Fitting a minibinder to an acidic face of an SCP2 domain

Acidic side chains are costly to take out of water, while hydrophobic ones favor burial, and this site presented both side by side. It lay on an SCP2 domain-containing protein from Nitrospirota, where strands bearing nonpolar residues were surrounded by aspartates and glutamates. The binder was a three-helix protein of 74 residues. All structures and binding effects described here were predicted by computation, and none was measured.

Target sequence: MSDPTVSAWPQLRMALMRAFPQLYELEPGGALAMDLGSDGWLLEVKPEGTVLCQYGIAMDDVMALMSDGTPEDLGTDEVAKQAKYFIQPAVGKYRALLLQSGFAEETEMNEEFVAATFARPVDVTNPSKVQDLMRWCLRQIGGAA

Starting binder sequence: GPSPEEKRNYKIALRFAKAAAKAIKEGASKHSKNRLYFHLLKYGRKLSEVSPPDSPNLLEIQKLIKEVEELWRS

Each step made one or more substitutions in the reference, meaning the best design so far, and was compared with it. Residues belong to the binder unless marked as the target's.

Step 1 combined H31->D and Y37->A in helix 2, and the pair was predicted to be tolerated. H31 had hydrogen bonded to target E108, whereas the aspartate formed a salt bridge with target K46. Position 37 only grazed the target with either side chain. One polar contact may simply have replaced another, and the reference stayed.

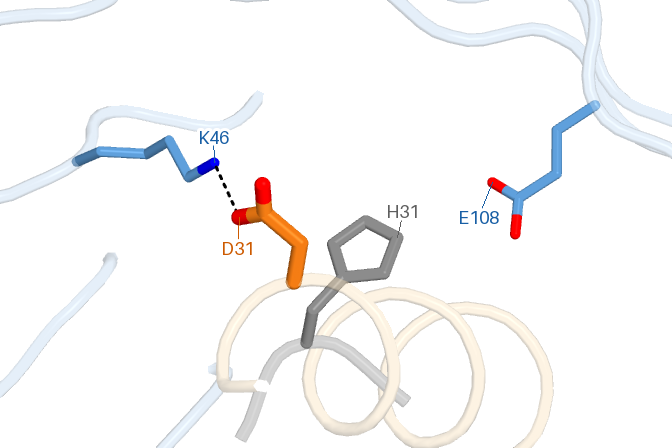
H31->D near target K46 and E108, with the old side chain gray, the new one orange and target residues blue. These views use one predicted model apiece and draw its polar contacts as dashes; a bond that most other predictions lack is treated as absent in the text.

Step 2, K42->I in helix 2, left expected binding about the same. Isoleucine still lay against target G40 but lacked the lysine's hydrogen bond to the backbone of target G56, suggesting that this bond added little. The substitution was not kept.

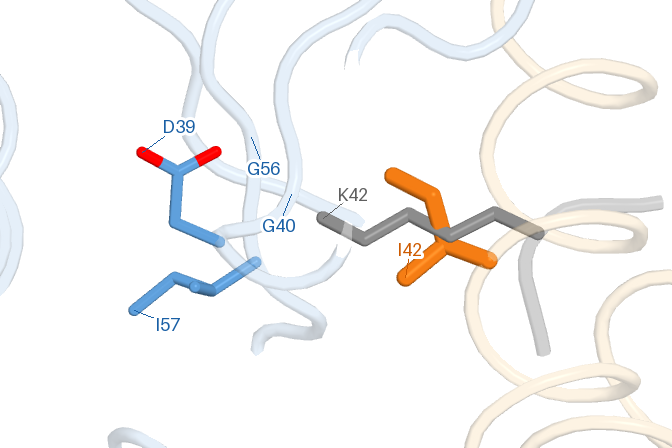
K42->I beside target D39, G40, G56 and I57.

In step 3, R15->K in helix 1 was predicted to be tolerated. Arginine had rested against target D60 and formed a salt bridge with it. Lysine preserved the charge, but the variant could not be placed reliably, so its contacts were unknown. The reference was unchanged.

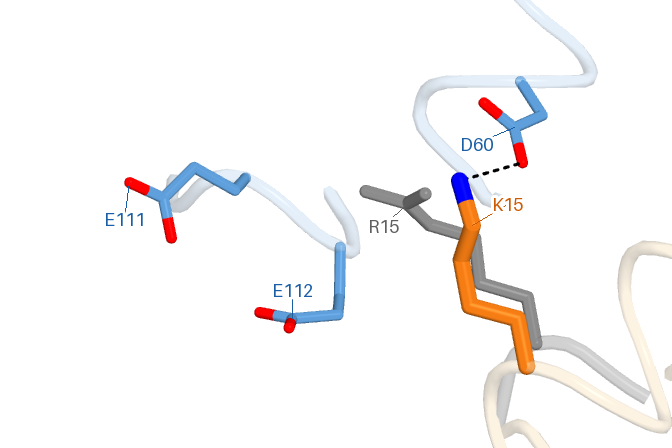
R15->K near target D60, E111 and E112.

Step 4 tried R15->G, which was expected to give a weaker binder and was dropped. Again the binding geometry was uncertain. Glycine offers no charge to target D60 and tends to destabilize helices, and either could have mattered.

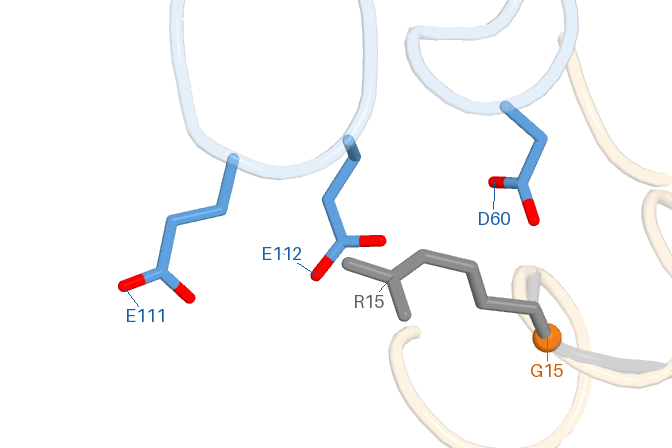
R15->G, laid onto the reference's pose, near target D60, E111 and E112.

With K30->S in helix 2, step 5 was expected to yield a stronger binder. Lysine's packing and salt bridge with target E27 gave way to a hydrogen bond to the same residue. The contacts alone did not explain the gain, though a short side chain may be cheaper to immobilize. This variant became the reference.

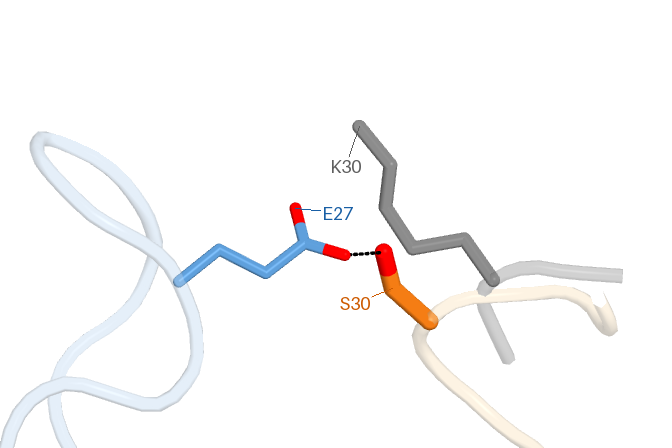
K30->S beside target E27.

Step 6 repeated R15->K on the new reference, with little change in predicted binding. This time lysine could be seen to reproduce arginine's packing and salt bridge with target D60, so either cation seemed to serve. Arginine remained in the reference.

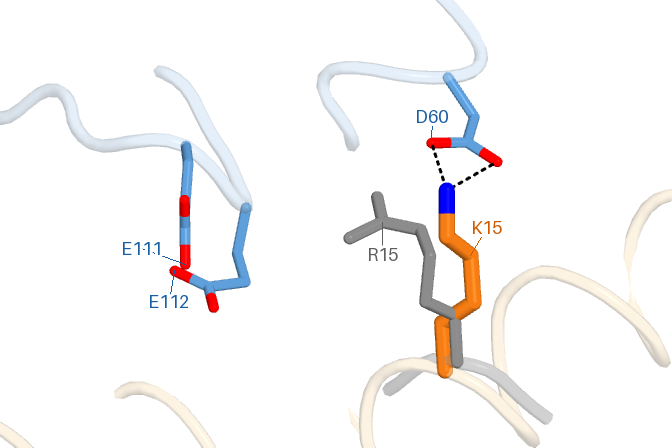
R15->K with target D60, E111 and E112.

R35->M in helix 2, step 7, was predicted to be advantageous and was carried forward. Methionine gave up a salt bridge with target E44 and a hydrogen bond to target Q54, but still packed against target Q54 and F113. A flexible, nonpolar chain plausibly covered these strands without the cost of partly burying a charge.

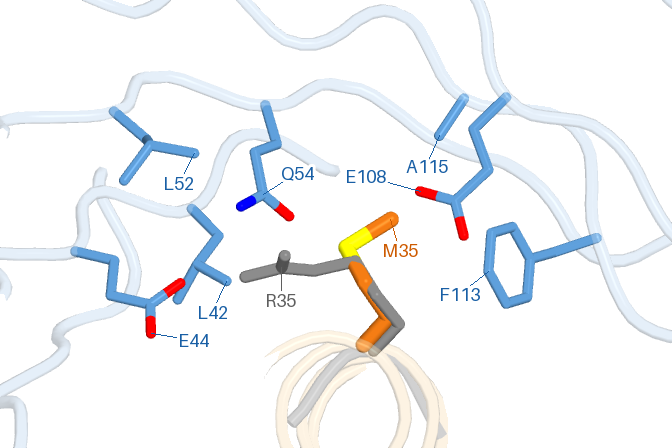
R35->M among target L42, E44, Q54 and F113.

Step 8 joined R15->K with H31->S, and the result was expected to be a much stronger binder. Position 15 kept its salt bridge with target D60. S31 lost histidine's hydrogen bond to target E108 and only brushed target E44 and Q54, but S32 now bonded to target E108 and S30 to target E44. Since R15->K had been neutral earlier, the small serine may have helped by letting its neighbors settle, although it was never tested alone. Both substitutions entered the reference.

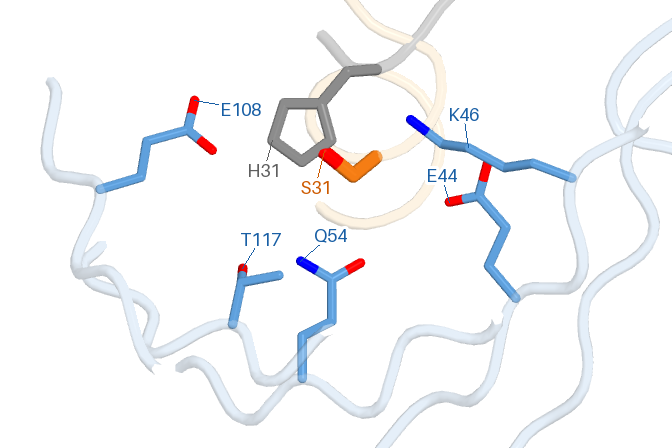
H31->S near target E44, K46, Q54 and E108.

Step 9 introduced R8->Y, A28->E, S32->Y and Y37->L, together predicted to be advantageous. In helix 1, Y8 exchanged a salt bridge with target D61 for hydrogen bonds to its side chain and backbone, kept a bond to the backbone of target D60, and leaned on target A64. In helix 2, Y32 traded serine's bond to target E108 for one to target E112 and packed against target F113. Neither loop position 28 nor position 37 made lasting contact before or after. The tyrosines, each pairing a ring with a hydroxyl, seemed suited to this mixed surface, but credit could not be divided. All four were kept.

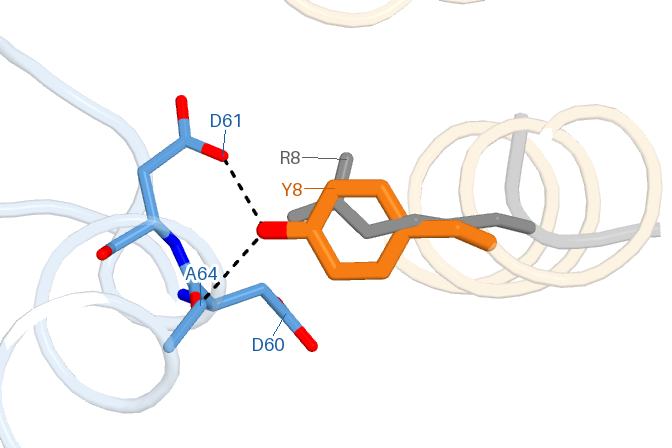
R8->Y beside target D60, D61 and A64.

Step 10, K33->E in helix 2, was predicted to be severely damaging. Lysine had formed a salt bridge with target E27, while glutamate found no stable partner. Reversing the charge probably turned attraction into repulsion, and K33 stayed.

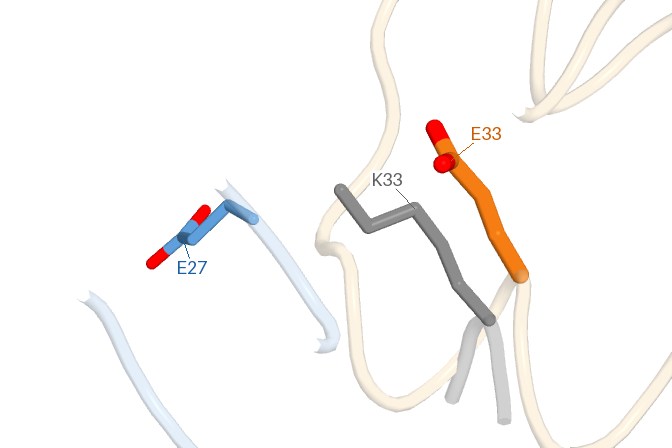
K33->E near target E27.

In step 11, F38->L in helix 2 and W72->R in helix 3 were expected to make a weaker binder. Leucine still touched target G40 and L42, and arginine retained tryptophan's contacts with target L26 and the backbone of target E25. Packing loosened elsewhere, including between N34 and target Y24. The broad aromatic rings may have fitted better, but their effects were not separated. Neither substitution was kept.

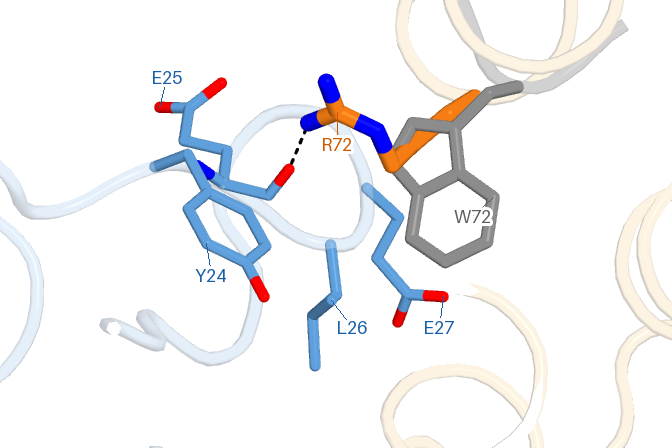
W72->R beside target Y24, E25, L26 and E27.

K11->R in helix 1 was predicted to be tolerated in step 12. Both side chains formed a salt bridge with target D60, suggesting that charge counted for more than shape. The reference kept lysine.

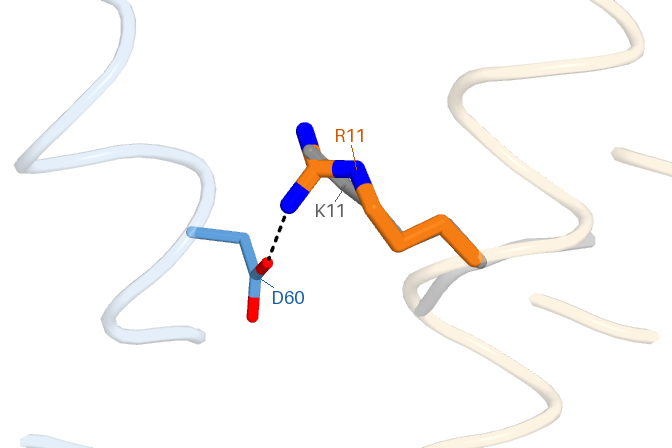
K11->R beside target D60.

Step 13 paired N34->D with L36->A in helix 2, and a much weaker binder was expected. Asparagine had hydrogen bonded to target Y24; aspartate lost that bond and placed a negative charge near target E44. Alanine no longer reached target E112 and F113, which leucine had covered, and the binder shifted on the target. Repulsion and lost packing could both have contributed, and the pair was discarded.

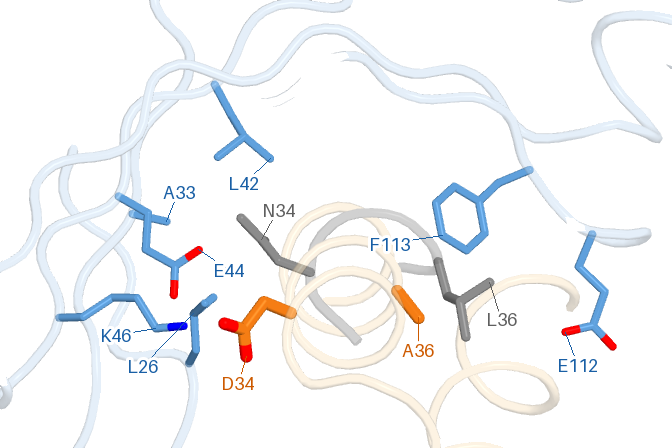
N34->D and L36->A with target L26, E44, E112 and F113.

Step 14 made K15->E, predicted to be highly damaging. Lysine's salt bridge with target D60 and hydrogen bond to the backbone of target E111 disappeared, leaving a carboxylate close to target D60. Alongside the arginine and glycine variants, this pointed to a need for positive charge here. K15 was retained.

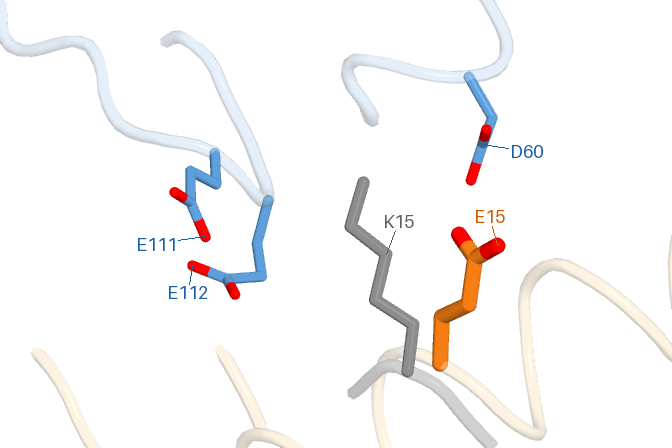
K15->E near target D60, E111 and E112.

The variant of step 15, L36->M, was expected to be a weaker binder and was set aside. Methionine met target E112 and F113 just as leucine had, but K15 and H39 lost hydrogen bonds to the target backbone at E111 and G56, respectively. Branched leucine may have seated the helix more precisely.

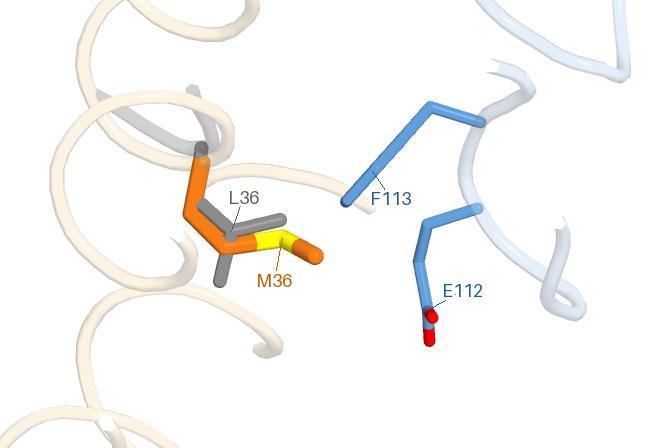
L36->M against target E112 and F113.

For step 16, N34->Y was predicted to be very damaging. Tyrosine kept the packing against target Y24 and L26 and extended it to target A33 and L42, but lost the hydrogen bond to target Y24. M35 also lost contact with target G56, and H39 with target A58. The bulky ring perhaps gained its contacts at the expense of the rest of helix 2, and the reference stood.

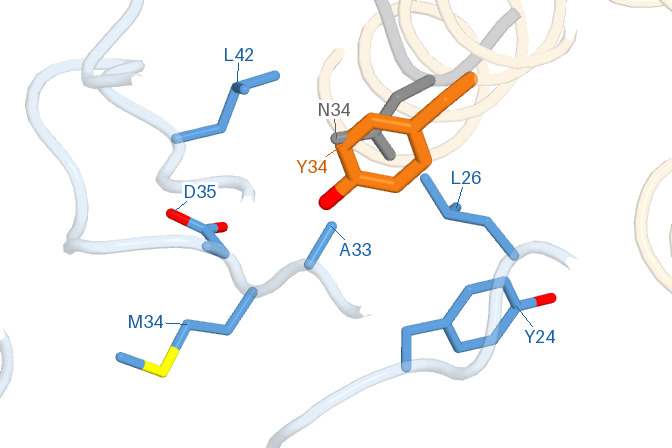
N34->Y among target Y24, L26, A33 and L42.

Step 17 tested M35->F, expected to be a far weaker binder. The ring touched target Q54, F113 and A115 but missed target L42 and G56, which methionine had reached, and several hydrogen bonds elsewhere were lost. Hydrophobicity alone was apparently insufficient without a chain that could follow the surface. Methionine stayed.

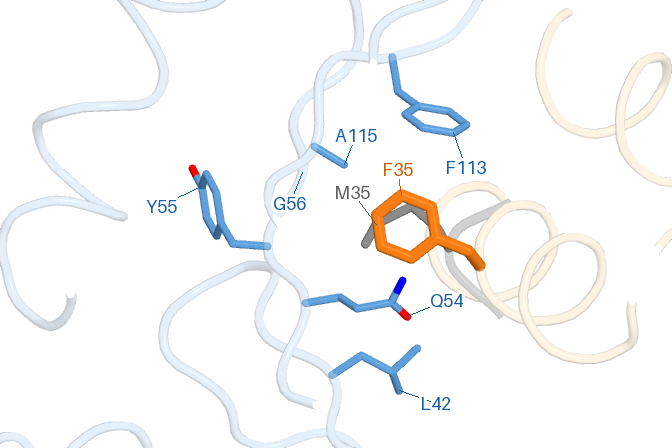
M35->F among target L42, Q54, G56, F113 and A115.

Step 18 combined A17->L, Y32->K, N34->Y and L71->K, a set predicted to be damaging. K32 stayed against target F113 but lost the hydrogen bond to target E112. Y34 bonded to the backbone of target Y24, L26 and A31 and packed widely, yet M35 again lost target G56. Positions 17 and 71, in helices 1 and 3, had no persistent target contacts. The result echoed step 16, though no single substitution could be blamed, and none was kept.

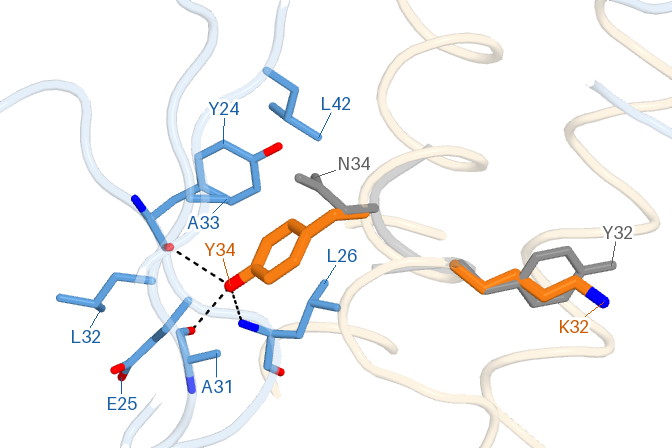
N34->Y and Y32->K, with target Y24, L26, A31, A33 and L42.

The best design overall came from step 9 and was expected to be a much stronger binder than the start, with a confidently predicted interface. It carried R8->Y, R15->K, A28->E, K30->S, H31->S, S32->Y, R35->M and Y37->L.

Final binder sequence: GPSPEEKYNYKIALKFAKAAAKAIKEGESSSYKNMLLFHLLKYGRKLSEVSPPDSPNLLEIQKLIKEVEELWRS

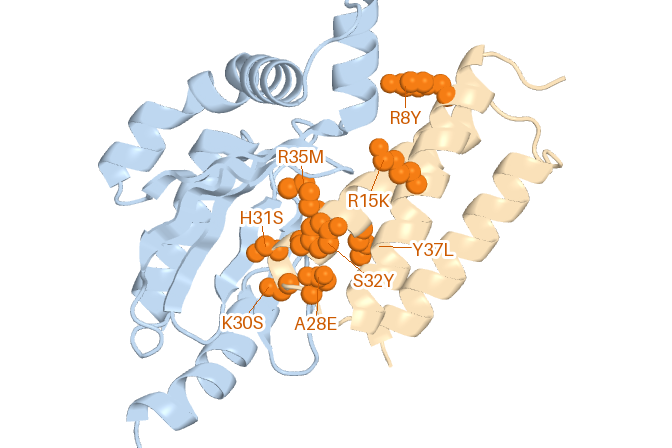
The final complex, with the target pale blue, the binder pale orange and side chains that differ from the start as orange spheres.

The predictions favored positive charges facing the target's acids: lysine or arginine at binder positions 11 and 15 for target D60, and lysine at 33 for target E27. Along helix 2, which carried most of the interface, they favored closely fitted shapes, with neutral asparagine at 34, flexible methionine at 35 and branched leucine at 36, preceded by a small serine at 30. Serine at 31, tyrosines at 8 and 32, and aromatic rings at 38 and 72 were supported only by combined substitutions. The choices to avoid were acids at 15, 33 and probably 34, glycine at 15, and bulky rings at 34 or 35, where new local contacts came with losses elsewhere.